Client: My target is a DUF1934 domain-containing protein from Bacillaceae.

Target sequence: MSHIKSVTIQLNTTISNGEAEETYELLTFGTLQNKNGTWYLRYDEVHNDMENVHTILKWAPEEVYIMRTGKMKMRQRFIKDLMTVGTYESPYGVMQMLTTTKSMDHTYNEGAKEGNMLLTYDLNMNGNDIGRYKMEIHYKEEAK

Starting minibinder: MPYSRHRRLTPGEPSPRNLEIVREIFEEVKRRFPGITDEEALLILGRILGWELVRDYMEAERRR

Structure prediction before any mutation:
């Protein structure tokens, strides 16, 4: 039986588009679970004080999913070196995103009870090249 | 109530290029979904582009 652990999370997202590079930080709390070699990182964040967004990051050996729910659903799939189609479902319809994954790396240090997930991809929406996203996630198990 | 803390780590003002990208996508979303409100469109963009970037855009537009 896999155990769910409480973790602190620091997520740094760097957005680059050739002319600018900006880094944003999210500090939050969530849970971590390993089920048969697949890692599930779950956390919440509040957007604009009016919406709670729940994120599930499913990290398998050869593919990663990011799923976000709230008033609307979002799903992105990441496979190294491949372009995949993500979806954003809303009451107004479905939009598609194209993600081209450049790197995926996950290191877990059992002794320190912490880990690092790194995901880099290019994002395109409706023919618009948005930029390169680098997500750096540091999680650490809470005591007790 | 979930707790989260968001901030921009890059010094200075937000990049004009990134803000223009948000504006372009914002207008495209509104064209694609007639009847959508500005607030709803910005929440959608926050999930797609990153909430902090869209928040920077909203602050920049407030100052205009």
């Amino acid at each position: 039986m896999s155990h769910i652990k409480s973790v602190t999370i620091q997520l740094n997202t760097t957005i680059s588009n050739g002319e600018a590079e900006e880094t944003y930080e999210l500090l939050t709390f969530g849970t971590l679970q390993n089920k048969n070699g697949t890692w599930y990182l779950r956390y919440d964040e509040v957007h604009n004080d009016m919406e709670n967004v729940h994120t599930i990051l499913k990290w398998a050996p050869e593919e990663v999913y990011i799923m976000r729910t709230g008033k609307m659903k979002m799903r992105q799939r990441f496979i190294k070196d491949l372009m995949t189609v993500g979806t954003y479902e809303s009451p107004y319809g479905v939009m598609q995103m194209l993600t081209t994954t450049k790197s995926m790396d996950h290191t877990y240090n059992e002794g320190a009870k912490e880990g690092n997930m790194l995901l880099t991809y290019d994002l395109n929406m409706n023919g618009n090249d948005i930029g390169r996203y680098k997500m750096e996630i540091h999680y650490k198990e809470e005591a007790k | 109530m979930p707790y989260s803390r968001h901030r921009r780590l890059t010094p200075g003002e937000p990049s004009p290029r990134n803000l223009e990208i948000v504006r372009e996508i914002f207008e495209e979303v509104k064209r694609r979904f007639p009847g959508i409100t500005d607030e709803e469109a910005l929440l959608i963009l926050g999930r797609i582009l990153g909430w902090e970037l869209v928040r920077d855009y909203m602050e920049a537009e407030r100052r205009r």

Consultant: All structures and binding outcomes here are predictions, with no measurements behind them.

Client: Briefly, what does phenylalanine in place of the binder's Ser15 do to binding?

Consultant: It greatly impairs predicted binding. This loop serine rests against target Glu22 and hydrogen-bonds to it through the backbone. Phenylalanine loses both contacts and meets target Ala20 instead, suggesting that its bulk displaces the loop.

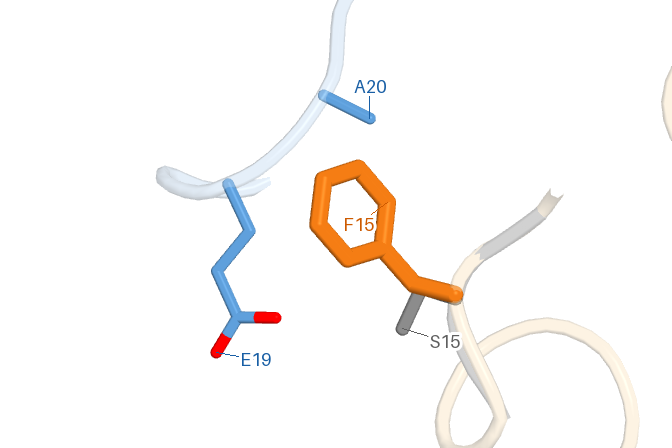
Phenylalanine (orange) in place of Ser15 (gray, old binder overlaid on the new pose), with target Glu19 and Ala20 in blue. In every panel, a dashed line is a polar contact in that particular model; the text follows the consensus of the predictions, so the two can differ.

Client: Would you expect glutamine in place of Ile25 to destabilise the complex?

Consultant: No, the complex is predicted to be stabilised, and this becomes the running best. On the binder's first helix, glutamine keeps isoleucine's packing against target Met125 and Ile130 and adds a hydrogen bond to Asn126. Its amide tip probably suits the polar rim of this hydrophobic patch.

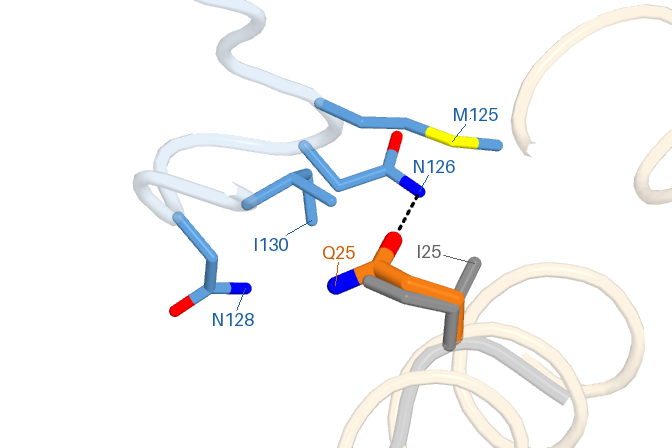
Glutamine in place of Ile25, with target Met125, Asn126, Asn128 and Ile130.

Client: Gain, loss or no change from methionine in place of Ile44?

Consultant: Essentially no predicted change, so isoleucine stays. This second-helix position keeps target Tyr88 and trades Met72 for Met95, which binder Val29 stops touching. One hydrophobic contact seems to replace another.

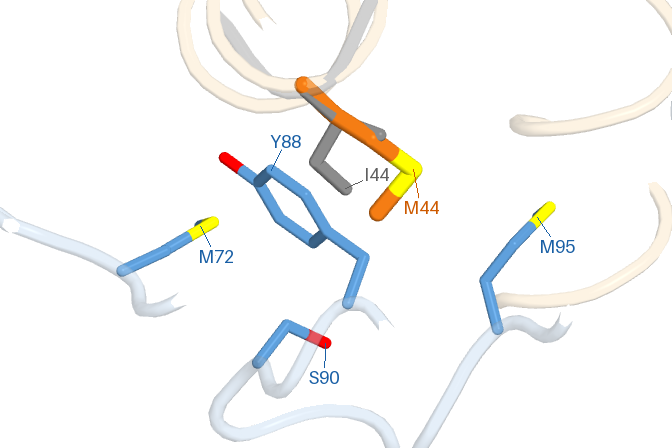
Methionine in place of Ile44, with target Met72, Tyr88 and Met95.

Client: Which way does binding move with tryptophan in place of Leu42 and alanine in place of Leu53?

Consultant: Sharply downward, in the prediction. Either residue at 42 only grazes target Met50. On the third helix, alanine gives up leucine's packing against target Ile15 and Tyr24. That lost hydrophobic cover is the likelier cause, though neither substitution is tested alone.

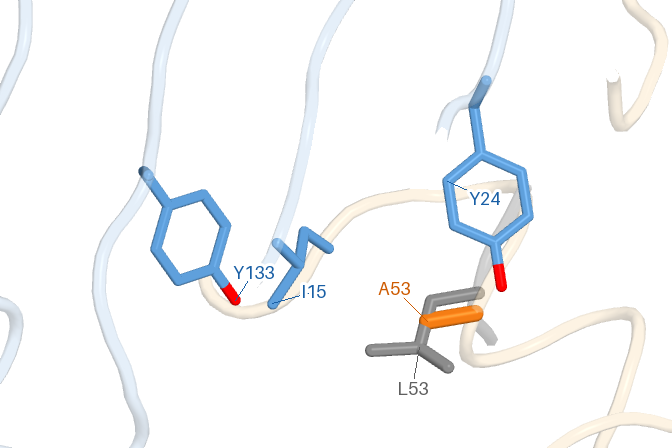
Alanine in place of Leu53, with target Ile15, Tyr24 and Tyr133.

Client: How does phenylalanine in place of Trp51 fare against the running best?

Consultant: It is predicted to fare about equally, so tryptophan remains. Both rings reach from the third helix to target His47 and Met50, and phenylalanine exchanges Asn48 for Val53. The larger ring appears unnecessary.

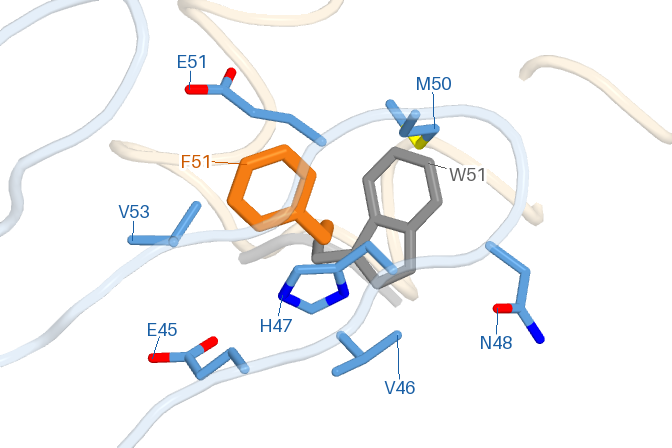
Phenylalanine in place of Trp51, with target His47, Asn48, Met50 and Val53.

Client: What happens if I introduce leucine in place of Arg8?

Consultant: Predicted binding decreases. Both residues lie against target Tyr24 from the binder's strand, so the local contacts don't explain it. Farther away, binder Arg47 loses its hydrogen bond and packing with target Tyr88, which may contribute.

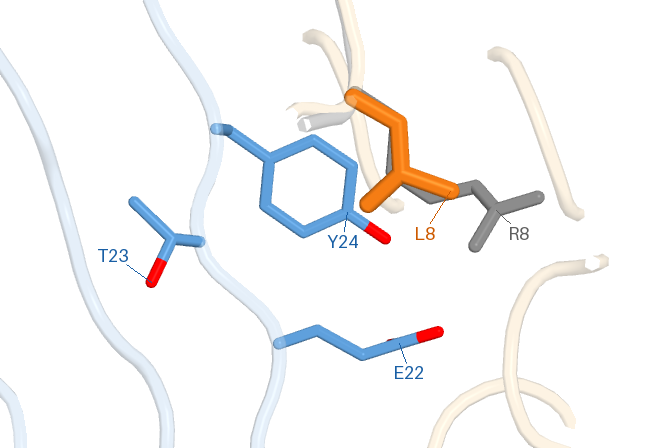
Leucine in place of Arg8, with target Glu22, Thr23 and Tyr24.

Client: In brief, how does glycine in place of Glu52 affect binding?

Consultant: It improves predicted binding and joins Gln25 in the running best. The third-helix glutamate leans on target Tyr24, which glycine hardly reaches, and binder Asp56 now settles against that ring. Removing a negative charge near an acidic stretch of the target may help, as may the extra room.

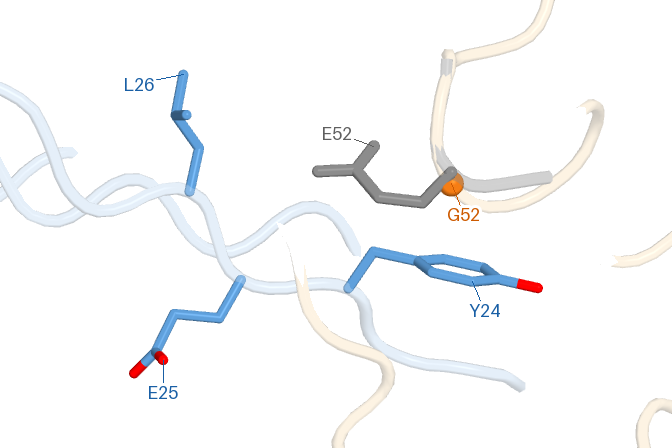
Glycine in place of Glu52, with target Tyr24, Glu25 and Leu26.

Client: Would serine in place of Tyr3, with histidine in place of Asn18, destabilise the complex?

Consultant: No, computed stability is about the same, and neither is kept. Loop position 3 only skims the target either way. On the first helix, histidine trades a hydrogen bond to target Asn17 for packing against Ile15, Ala20, Glu21 and Glu22, apparently an even exchange.

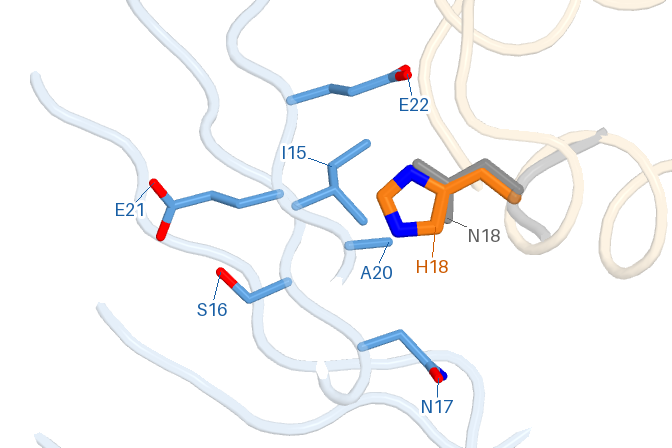
Histidine in place of Asn18, with target Ile15, Asn17, Ala20, Glu21 and Glu22.

Client: With Gly52 present, is methionine in place of Ile44 a gain, a loss or no change?

Consultant: No appreciable change is predicted, and isoleucine stays. Contact again shifts from target Met72 to Met95 while Tyr88 is retained, so either hydrophobic side chain seems to serve.

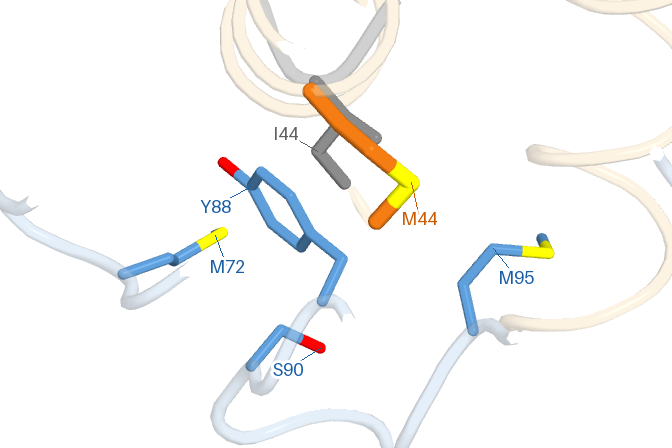
Methionine in place of Ile44, with target Met72, Tyr88, Ser90 and Met95.

Client: What direction does binding take with leucine in place of Asn18 and aspartate in place of Arg47?

Consultant: Upward: predicted binding improves, and both enter the running best. Leucine drops the hydrogen bond to target Asn17 and lies along Ala20, Glu21 and Glu22. On the second helix, aspartate forfeits arginine's salt bridge to target Glu51 but keeps the packing and hydrogen bond with Tyr88. It also rests against target Arg68, replacing a backbone hydrogen bond. That positive neighbour may favor an acid, but the credit can't be divided between the substitutions.

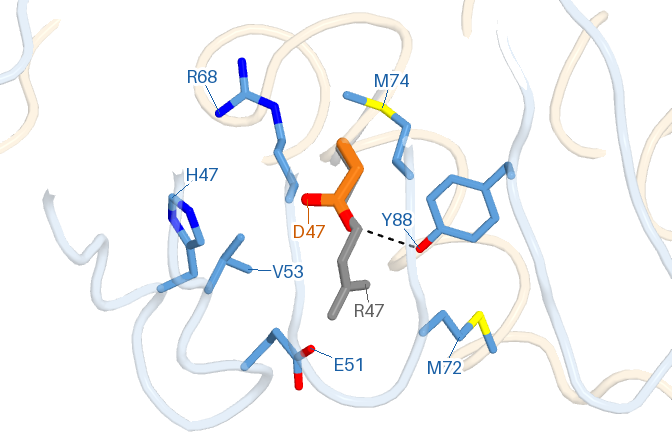
Aspartate in place of Arg47, with target Glu51, Arg68 and Tyr88.

Client: How does a variant with phenylalanine in place of Met1 and asparagine in place of Arg8 compare?

Consultant: It is modelled as about equal and isn't carried forward. Position 1 makes no lasting contact either way. Asparagine still touches target Tyr24 and replaces arginine's current salt bridge to Glu22 with a hydrogen bond, which may be enough.

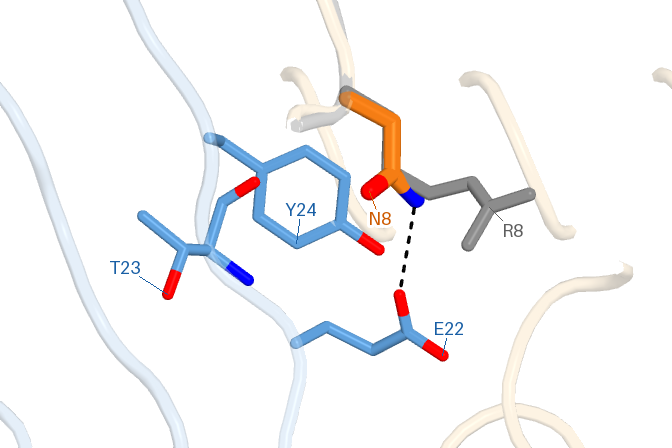
Asparagine in place of Arg8, with target Glu22, Thr23 and Tyr24.

Client: Suppose I put histidine in place of Thr10 and asparagine in place of Trp51. What happens?

Consultant: Expected binding stays put, as does the running best. In the loop, histidine still touches target Glu22 but loses threonine's hydrogen bonds to it and to the Thr23 backbone. Asparagine keeps target His47, leaves Met50 and Glu51, and hydrogen-bonds to Glu45 and the Val46 backbone. Gains and losses may cancel.

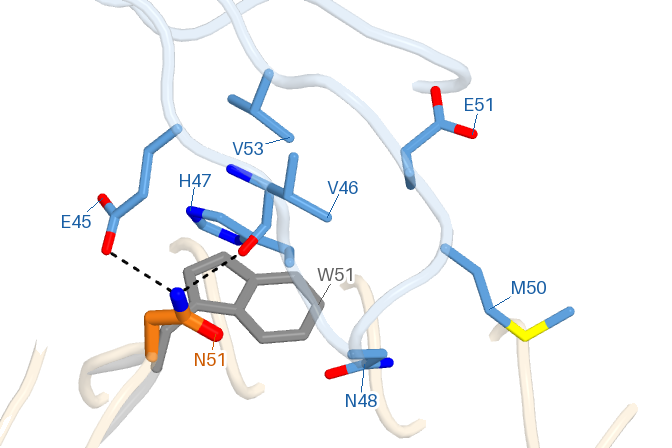
Asparagine in place of Trp51, with target Glu45, Val46, His47, Met50 and Glu51.

Client: Briefly, what about tyrosine in place of Arg8 plus arginine in place of Ile36?

Consultant: They severely impair predicted binding. Tyrosine touches target Glu22 and Tyr24 but cannot make the salt bridge. Arginine, in the loop before the second helix, keeps contact with target Tyr92 and adds a hydrogen bond to Ser90. Binder Asp47 also loses its packing against target Arg68 and sits near the like-charged Glu51. Either substitution could be responsible.

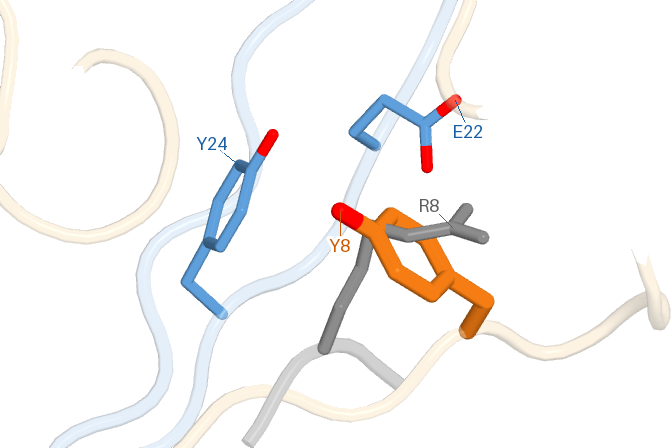
Tyrosine in place of Arg8, with the old binder overlaid on the new pose, beside target Glu22 and Tyr24.

Client: Would tyrosine in place of Thr37 and isoleucine in place of Asp56 destabilise the complex?

Consultant: No, predicted stability is much the same, and neither is adopted. Loop position 37 only brushes target Tyr92 in both designs. Isoleucine loses the third-helix aspartate's hydrogen bond and packing with target Tyr24, perhaps offset by a new salt bridge from binder Glu40 to target Lys71.

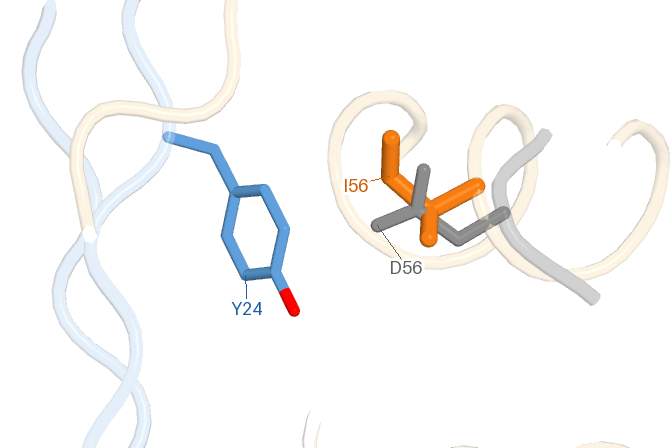
Isoleucine in place of Asp56, with target Tyr24.

Client: Gain, loss or no change from leucine in place of both Phe33 and Ile36?

Consultant: No real change in modelled binding, so the originals stay. The leucines preserve this loop's packing over target Tyr92, Gly93 and Met95, although binder Glu40 lets go of Tyr92. An aromatic ring seems optional here.

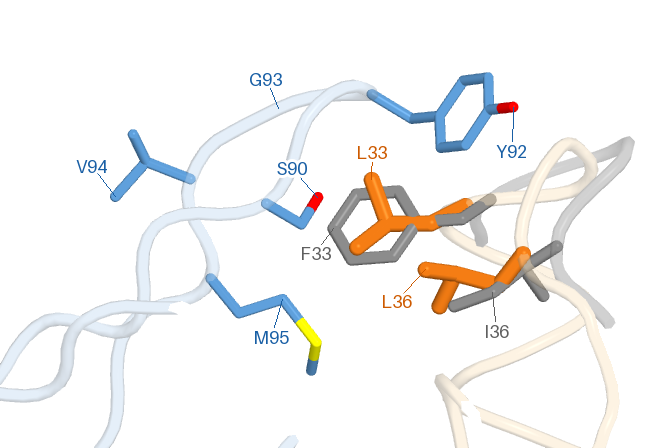
Leucine in place of Phe33 and Ile36, with target Tyr92, Gly93 and Met95.

Client: Does threonine in place of Trp51 move binding in either direction?

Consultant: No clear shift is predicted, and it isn't kept. Threonine holds on to target His47 while losing Met50 and Glu51. Every residue tried here touches His47, so tryptophan's additional reach appears dispensable.

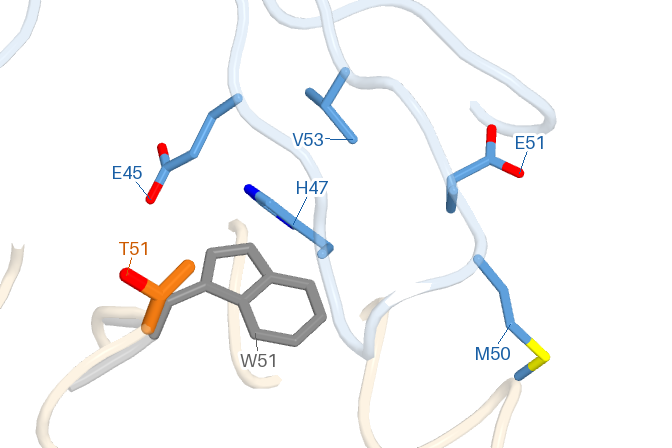
Threonine in place of Trp51, with target His47, Met50 and Glu51.

Client: How does aspartate in place of Arg7 fare?

Consultant: About equally, by prediction, so arginine remains. Its packing and salt bridge with target Glu25 give way to neighbouring negative charges, yet the hydrogen bond between their backbones survives. Strand pairing probably matters more here than the side chain.

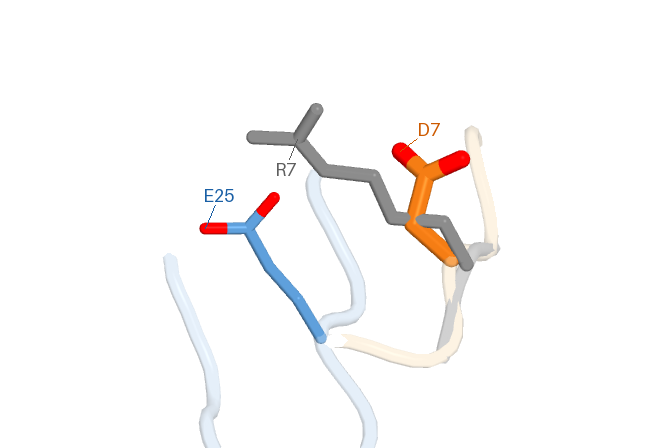
Aspartate in place of Arg7, with target Glu25.

Client: What happens to binding if I put tyrosine in place of Phe33?

Consultant: Predicted binding holds steady, and phenylalanine stays. The ring still covers target Tyr92 and Met95, though no longer Gly93, and the added hydroxyl makes no hydrogen bond to the target.

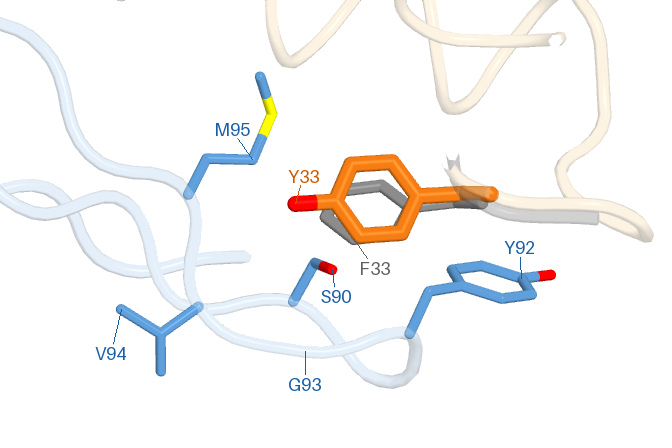
Tyrosine in place of Phe33, with target Tyr92, Gly93 and Met95.

Client: Which design is best overall?

Consultant: The one carrying Leu18, Gln25, Asp47 and Gly52. It is predicted to bind far better than the start, with a confidently modelled interface.

Its sequence: MPYSRHRRLTPGEPSPRLLEIVREQFEEVKRRFPGITDEEALLILGDILGWGLVRDYMEAERRR

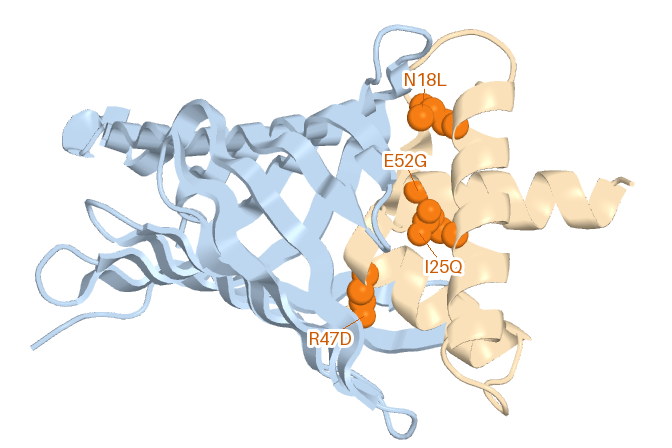
The whole final complex, with the target pale blue, the binder pale orange and side chains that differ from the start as orange spheres.

Client: What does this target want from a binder?

Consultant: The predictions favor backbone pairing of binder residues 5, 7 and 9 with target Leu27, Glu25 and Thr23, alongside broad hydrophobic cover. Binder positions 33 and 36 cover the region around target Tyr92. Binder positions 44, 48 and 49 span target Tyr88, Met95, Met125 and Ile130, while binder Leu53 covers target Ile15 and Tyr24.

Around that core, they favor glutamine at 25, which both packs and hydrogen-bonds, glycine over glutamate at 52, and leucine at 18 together with aspartate at 47. Position 8 seems to suit arginine or asparagine, either able to bond with target Glu22, while position 51 tolerates varied side chains.

They argue against a bulky ring at 15 and leucine at 8. Alanine at 53 and tyrosine at 8 also look risky, although each appears only alongside another substitution.